# A nanobody against a peptidylprolyl isomerase from Heterostelium pallidum

Target sequence: MGVDKVVIKAGNGIKPPKGVTVTVHYIGKLKDGTIFDNSIKKGVPYTFKLGFGKVIKGWDQGVAEMSVGEKAELTITPDLGYGARGIPGVIPGNSVLIFEVELITFK

Starting nanobody: QVQLQESGGGLVQAGGSLRLSCAASGNVYSDMIFGWYRQAPGKEREFVAGIWLGRTFYADSVKGRFTISRDNAKNTVYLQMNSLKPEDTAVYYCAAARILEAHEYWGQGTQVTVSS

The site on the isomerase was a pocket lined by Tyr26, Phe36, Tyr46, Trp59, Tyr82 and Phe99. Its rim included charged Asp37 and Lys42, a loop from Gly53 to Ile56, and another from Arg85 to Ile91. The nanobody's CDR3 loop placed Leu100 in the pocket, flanked by Ile99, Glu101 and Ala102, while Trp52 and Phe57 of CDR2 lay against target Val90.

Residues are numbered sequentially along each chain, not by an antibody scheme. Each step altered the working design, the best nanobody up to that point, and was compared with it. All structures and shifts in binding were computed, and none was checked by experiment.

## The aromatic pocket and its rim

As a result of the first changes, Ile99→Gly and Leu100→Val, much of the predicted affinity was lost. Ile99 had rested on target Phe36 and Asp37, and Leu100 on target Tyr26, Tyr46, Trp59 and Phe99. The variant could not be placed reliably, so its contacts were unknown. Shrinking both side chains probably left too little to anchor the loop, and the starting design was retained.

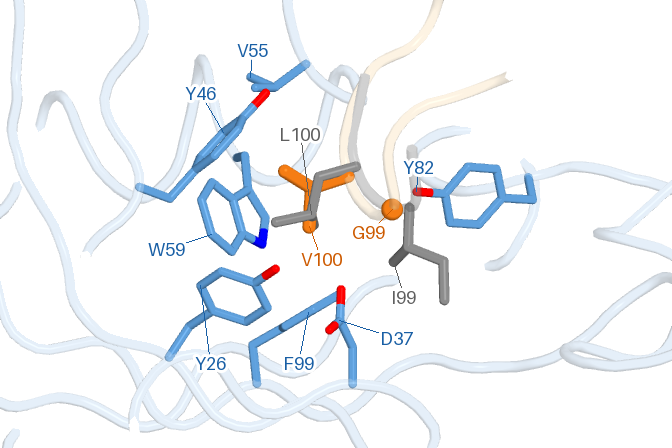
Ile99→Gly and Leu100→Val near target Tyr26, Trp59 and Tyr82, with old side chains gray, new ones orange and target residues blue. Only one of the repeated predictions is pictured each time, with dashes for its possible hydrogen bonds; only those that persist from model to model count as bonds in the text.

When Trp52→Tyr and Ala102→Pro were modeled, the complex was stabilized. Tyr52 gave up the tryptophan's packing on target Phe36, kept Val90, and hydrogen-bonded to Asp37. Pro102 stayed against target Val55 but, lacking an amide hydrogen, lost the backbone bond to Lys54. Tyrosine may have suited this partly polar rim, although neither change was tested alone. Both entered the working design.

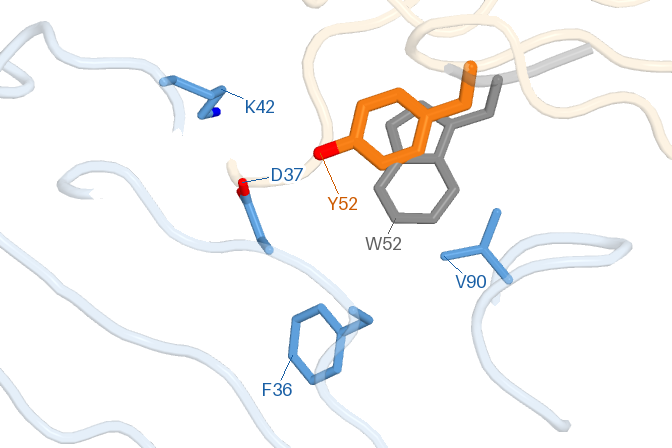
Trp52→Tyr beside target Phe36, Asp37 and Val90.

With Ala97→Arg, the nanobody was predicted to bind much more strongly. Alanine had made no lasting contact, whereas arginine reached target Tyr82 and Ile87. The contacts were packing rather than salt bridges, which suggested that the long side chain helped by covering unused hydrophobic surface. Arg97 was carried forward.

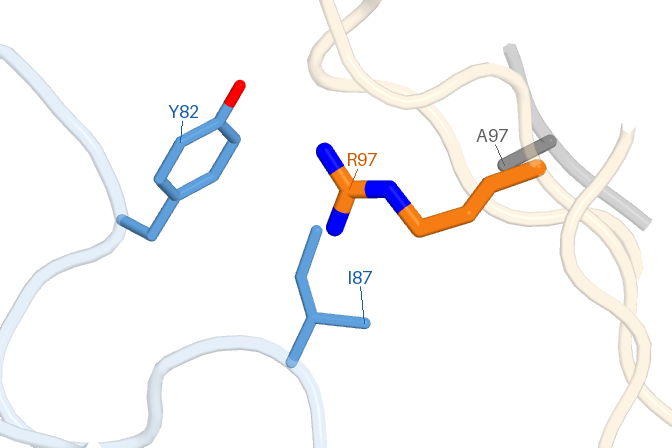
Ala97→Arg beside target Tyr82 and Ile87.

The Asp31→Trp, Ile99→Val variant looked like a setback in the predictions. Trp31 lay against target Lys42 but could not replace the aspartate's salt bridge. Val99, a carbon shorter, held on to target Phe36 while losing Asp37 and Ile91. Either loss could have mattered, and the pair was dropped.

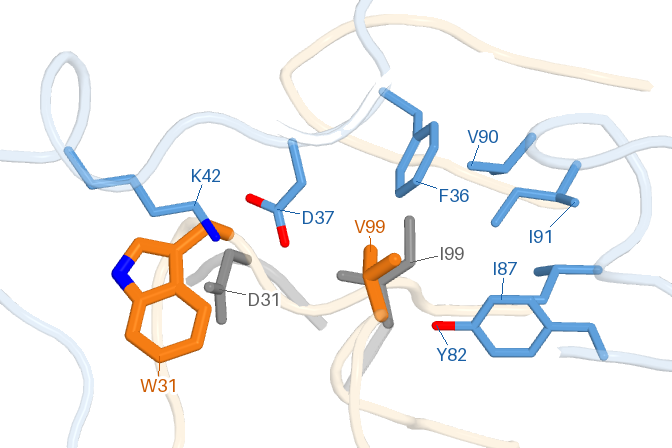
Asp31→Trp and Ile99→Val near target Phe36, Asp37, Lys42 and Ile91.

For predicted binding, Tyr52→Asn with Leu100→Phe was strongly detrimental. Tyr52, by then hydrogen-bonded to the backbone of target Phe36 and packed on Val90, gave way to a residue that only grazed Phe36. Phe100 kept the leucine's pocket contacts and added target Val55. The damage may have come from the missing ring at 52, a crowded pocket, or both. Neither change was kept.

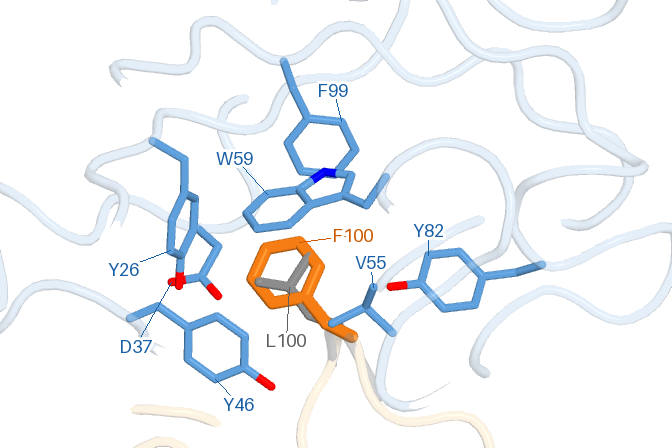
Leu100→Phe among target Tyr26, Tyr46, Val55, Trp59 and Phe99.

## The Gly53–Ile56 loop and the pocket walls

After Tyr52→Phe and Pro102→Leu, predicted affinity was neither gained nor lost. Phe52 still covered target Val90 but had no hydroxyl to bond with Phe36. Leu102 restored the backbone bond to target Lys54 and spread over Gly53, Val55 and Ile56. Either the effects cancelled or both were small, and the working design stood.

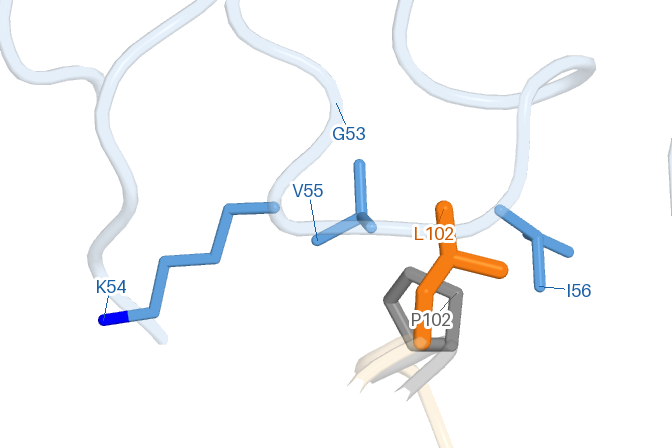
Pro102→Leu along target Gly53, Lys54, Val55 and Ile56.

Modeling Asp31→Gly with Leu100→Val destabilized the complex. Glycine forfeited the salt bridge to target Lys42. Val100 touched the same aromatic residues as leucine and kept the backbone bond to target Ile56, though it may have filled the pocket less fully. This pair was also rejected, the second unfavorable one to remove Asp31, which suggested that its charge was useful.

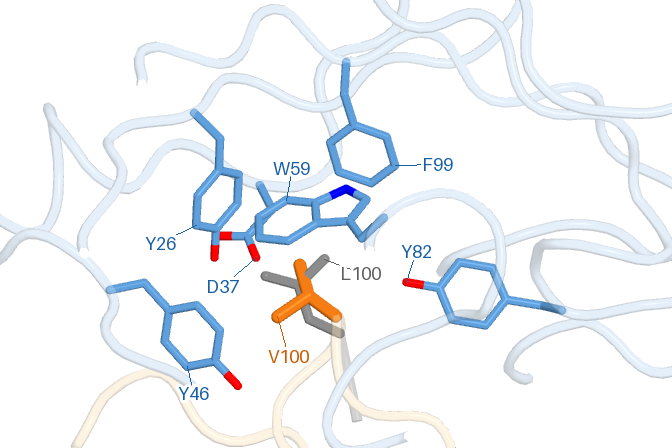
Leu100→Val among target Tyr26, Tyr46, Trp59 and Phe99.

Carrying Tyr52→Trp and Ile99→Phe, the nanobody was expected to bind far less strongly. Trp52 packed on target Asp37 and Val90 without the hydrogen bond to Phe36. Phe99 of the binder left target Asp37 and reached Tyr82, Ile87, Val90 and the target's own Phe99, while binder Glu101 lost its hydrogen bond to Tyr46. The added bulk may have shifted CDR3, so that wider contact came with a poorer fit. Both changes were discarded.

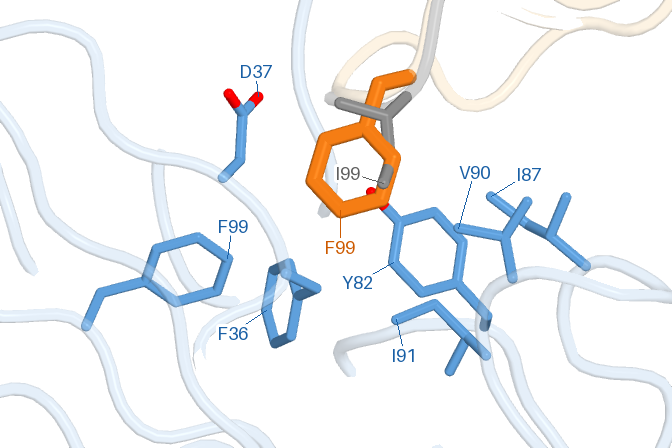
Ile99→Phe among target Phe36, Tyr82, Ile87, Val90 and Ile91.

The Phe57→Tyr, Pro102→Thr variant looked like a wash in the model. Tyr57 lay on target Gly89 and Val90 just as phenylalanine had. Thr102 recovered the backbone bond to target Lys54 and added a hydrogen bond to the Gly53 backbone. Such bonds at an edge may do little more than replace bonds to water. The working design was left as it was.

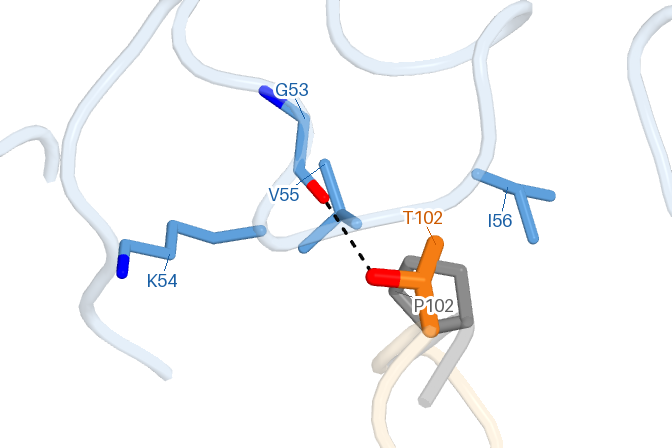
Pro102→Thr along target Gly53, Lys54 and Val55.

As far as predicted binding went, Glu101→Ser was neutral. The glutamate's hydrogen bond to target Tyr46 disappeared, and serine merely brushed Tyr46, Lys54 and Val55. Elsewhere, binder Tyr52 bonded to target Asp37 and Pro102 touched Gly53. The glutamate's bond was evidently dispensable or easily compensated, but with nothing gained, Glu101 stayed.

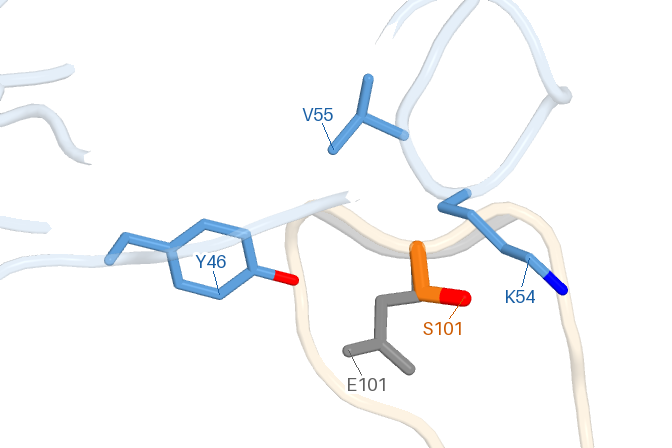
Glu101→Ser near target Tyr46, Lys54 and Val55.

## The pocket floor and the CDR3 backbone

Phe57→Val and Leu100→Arg resulted in a large loss of predicted affinity. Val57 retained target Gly89 but no longer reached Val90. Arg100 formed a salt bridge with target Asp37 and a hydrogen bond with Tyr26, yet abandoned Trp59 and Phe99 and brought its positive charge near Lys42. The polar gains probably could not repay the loss of hydrophobic packing at both positions, and the pair was set aside.

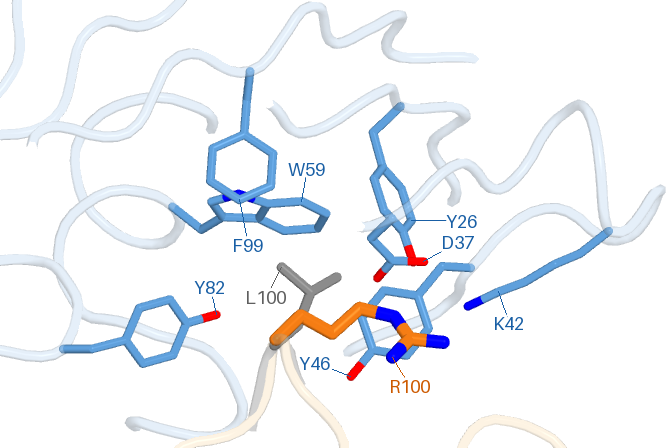
Leu100→Arg among target Tyr26, Asp37, Lys42 and Trp59.

When Leu100→Pro and Pro102→Ala were modeled together, the complex became more stable. Pro100 packed on target Tyr26, Tyr46 and Trp59, kept the backbone bond to Ile56 and gained one to Tyr82. It let go of target Phe99, which binder Ile99 picked up along with Ile87, while the Ile99 backbone switched its bond from Tyr82 to Tyr26. Ala102 regained the backbone bond to target Lys54.

Proline was a chemically plausible guest, since enzymes of this kind act on prolyl peptide bonds, and its ring may also have steadied the loop. Its contribution was not separated from that of Ala102, and both joined the working design.

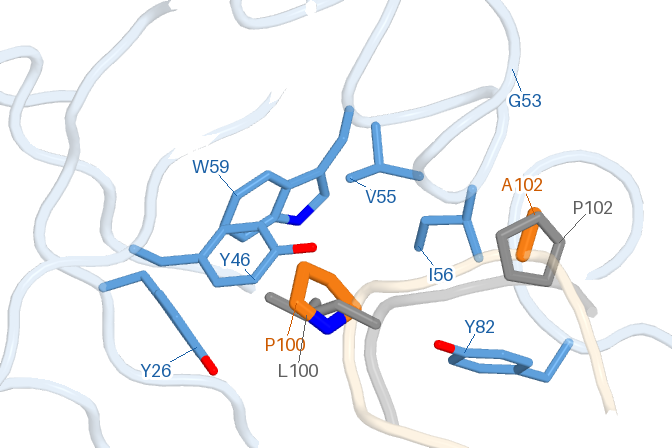
Leu100→Pro and Pro102→Ala near target Tyr26, Tyr46, Val55, Trp59 and Tyr82.

Altered by Arg98→Ala and Ile99→Phe, the nanobody was predicted to bind much more weakly. Arg98 had only skimmed target Tyr46 and Tyr82, and alanine made no persistent contact. The new phenylalanine reached target Tyr82, Val90 and Ile91, but its backbone lost the bond to Tyr26. Binder Pro100 and Glu101 also lost their bonds to target Tyr82 and Tyr46, respectively. A ring at 99 again seemed to unsettle its neighbors, though Arg98 might have supported the loop too. The pair was not adopted.

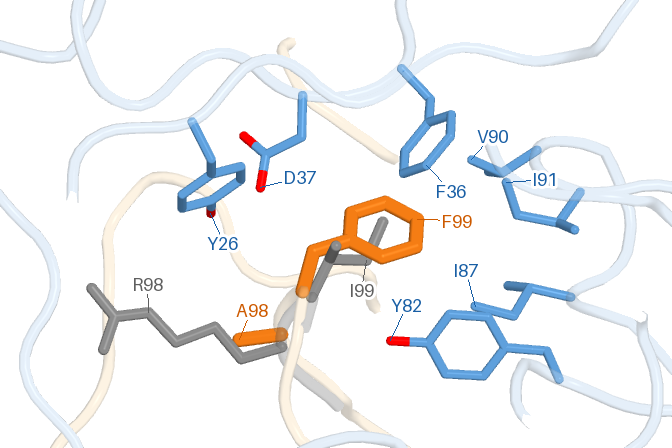
Arg98→Ala and Ile99→Phe near target Tyr26, Phe36, Tyr82 and Ile91.

The Ala102→Ser variant looked no better or worse in the calculations. Serine preserved the backbone bond to target Lys54 and the packing on Val55, and added a hydrogen bond to the Gly53 backbone. As in the threonine variant, that extra bond brought no evident benefit, so Ala102 remained.

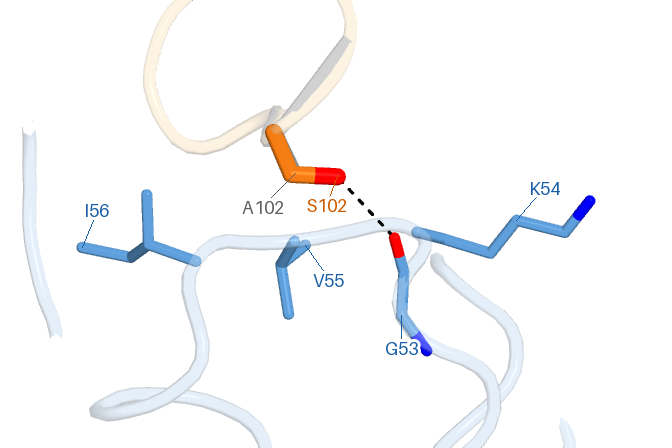
Ala102→Ser along target Gly53, Lys54 and Val55.

## The Tyr82–Ile91 flank and the adjoining pocket

For computed binding, Phe57→Asn with Arg97→Trp was detrimental. Asn57 lost target Val90, as valine had. Trp97 kept target Ile87 but not Tyr82, although binder Ile99 now touched Tyr82 and Ile91. Removing the positive charge near target Arg85 was not enough to rescue the variant, probably because both positions packed less well. Phe57 and Arg97 were retained.

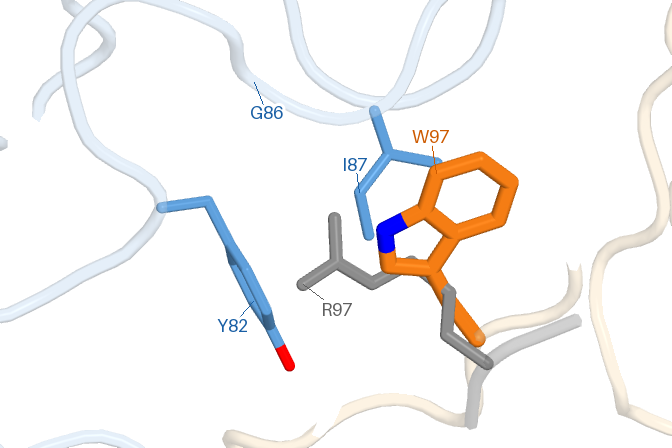
Arg97→Trp near target Tyr82, Gly86 and Ile87.

As a result of Phe57→Tyr and Pro100→Met, predicted affinity fell. Tyr57 again matched the contacts of phenylalanine. Met100 reached target Ile56 and Phe99 but lost the packing on Tyr46 and the backbone bond to Tyr82. Binder Ile99 also switched its backbone bond from target Tyr26 back to Tyr82. Since Tyr57 had appeared in a neutral pair, the flexible methionine was the likelier cause. Neither was carried forward.

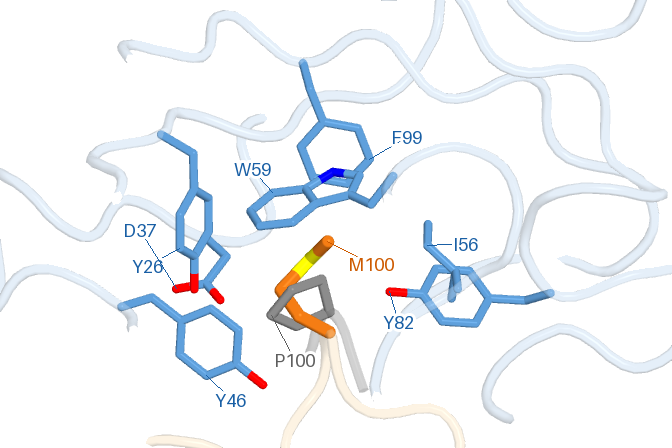
Pro100→Met among target Tyr26, Tyr46, Ile56, Trp59 and Tyr82.

With Pro100→Val and Glu101→Asp, the modeled complex was destabilized. Val100 touched the same aromatic walls as proline, plus target Phe99, and Asp101 still hydrogen-bonded to Tyr46 but no longer packed on it. Both positions lost their backbone bonds to target Tyr82, and binder Ile99 lost its bond to Tyr26. The earlier tolerance of serine at 101 pointed tentatively to the missing proline, and the working design was unchanged.

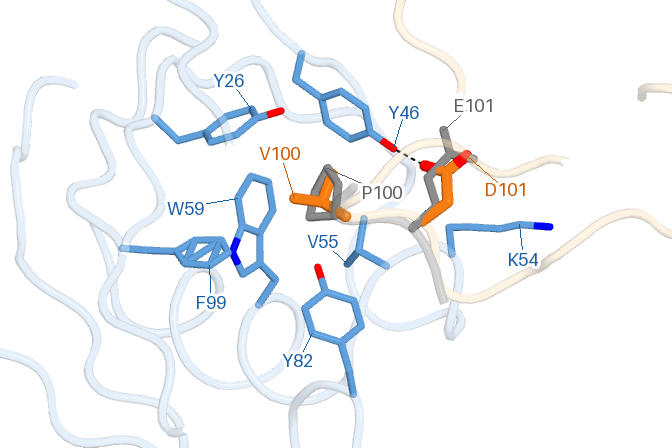
Pro100→Val and Glu101→Asp near target Tyr26, Tyr46, Trp59 and Tyr82.

Given Arg97→Leu and Pro100→Leu, the nanobody was expected to bind far more weakly. Leu97 touched target Ile87 but fell short of Tyr82. Leu100 made ample pocket contacts and kept the backbone bonds to target Ile56 and Tyr82, yet binder Ile99 lost its hold on Tyr26, Ile87 and Phe99. The pair removed residues introduced in two favorable steps, so the loss could not be assigned to either alone. It was rejected.

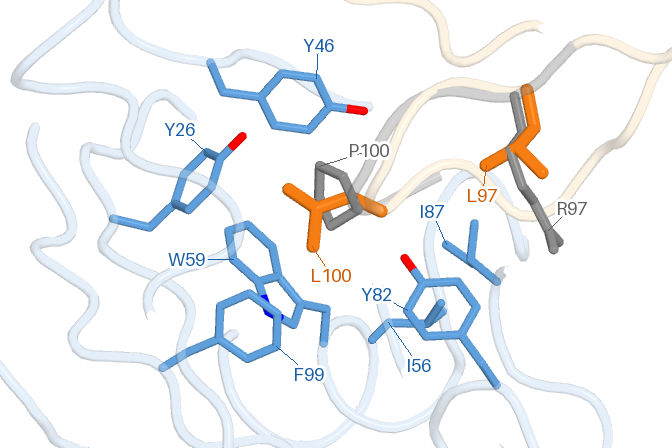
Arg97→Leu and Pro100→Leu near target Tyr26, Trp59, Tyr82 and Ile87.

## The whole interface

The best design overall differed from the start by Trp52→Tyr, Ala97→Arg and Leu100→Pro, position 102 having returned to alanine. It was predicted to bind far better than the starting nanobody, with a confidently modeled interface.

Final nanobody: QVQLQESGGGLVQAGGSLRLSCAASGNVYSDMIFGWYRQAPGKEREFVAGIYLGRTFYADSVKGRFTISRDNAKNTVYLQMNSLKPEDTAVYYCAARRIPEAHEYWGQGTQVTVSS

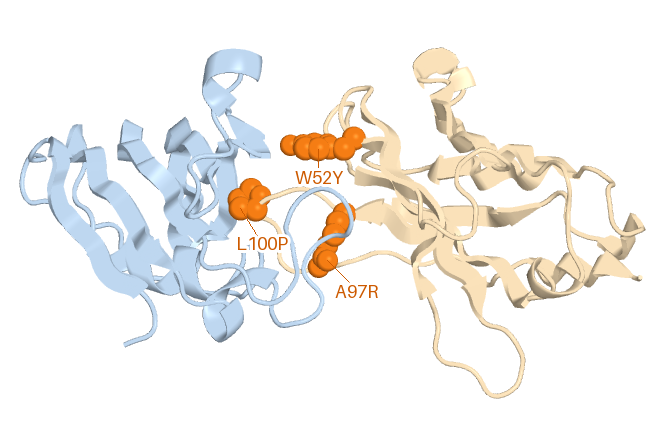
The final complex, with the target pale blue, the binder pale orange and the side chains that differ from the start as orange spheres.

## What the target asked of a binder

The predictions favored a compact, nonpolar residue in the aromatic pocket, best of all proline at binder position 100, with backbone bonds to target Ile56 and Tyr82. Beside it they favored isoleucine at 99, as variants with glycine, valine or phenylalanine all fared worse. Arginine at 97, spanning target Tyr82 and Ile87, gave the only gain traced to a single change.

Around the rim, they favored phenylalanine or tyrosine at binder positions 52 and 57 to cover target Val90, and aspartate at 31 to pair with Lys42, though this evidence came from paired changes. Positions 101 and 102 were tolerant, and extra hydrogen bonds from 102 earned nothing evident. The models argued against putting a charge in the pocket, crowding position 99, or stripping the rings from CDR2.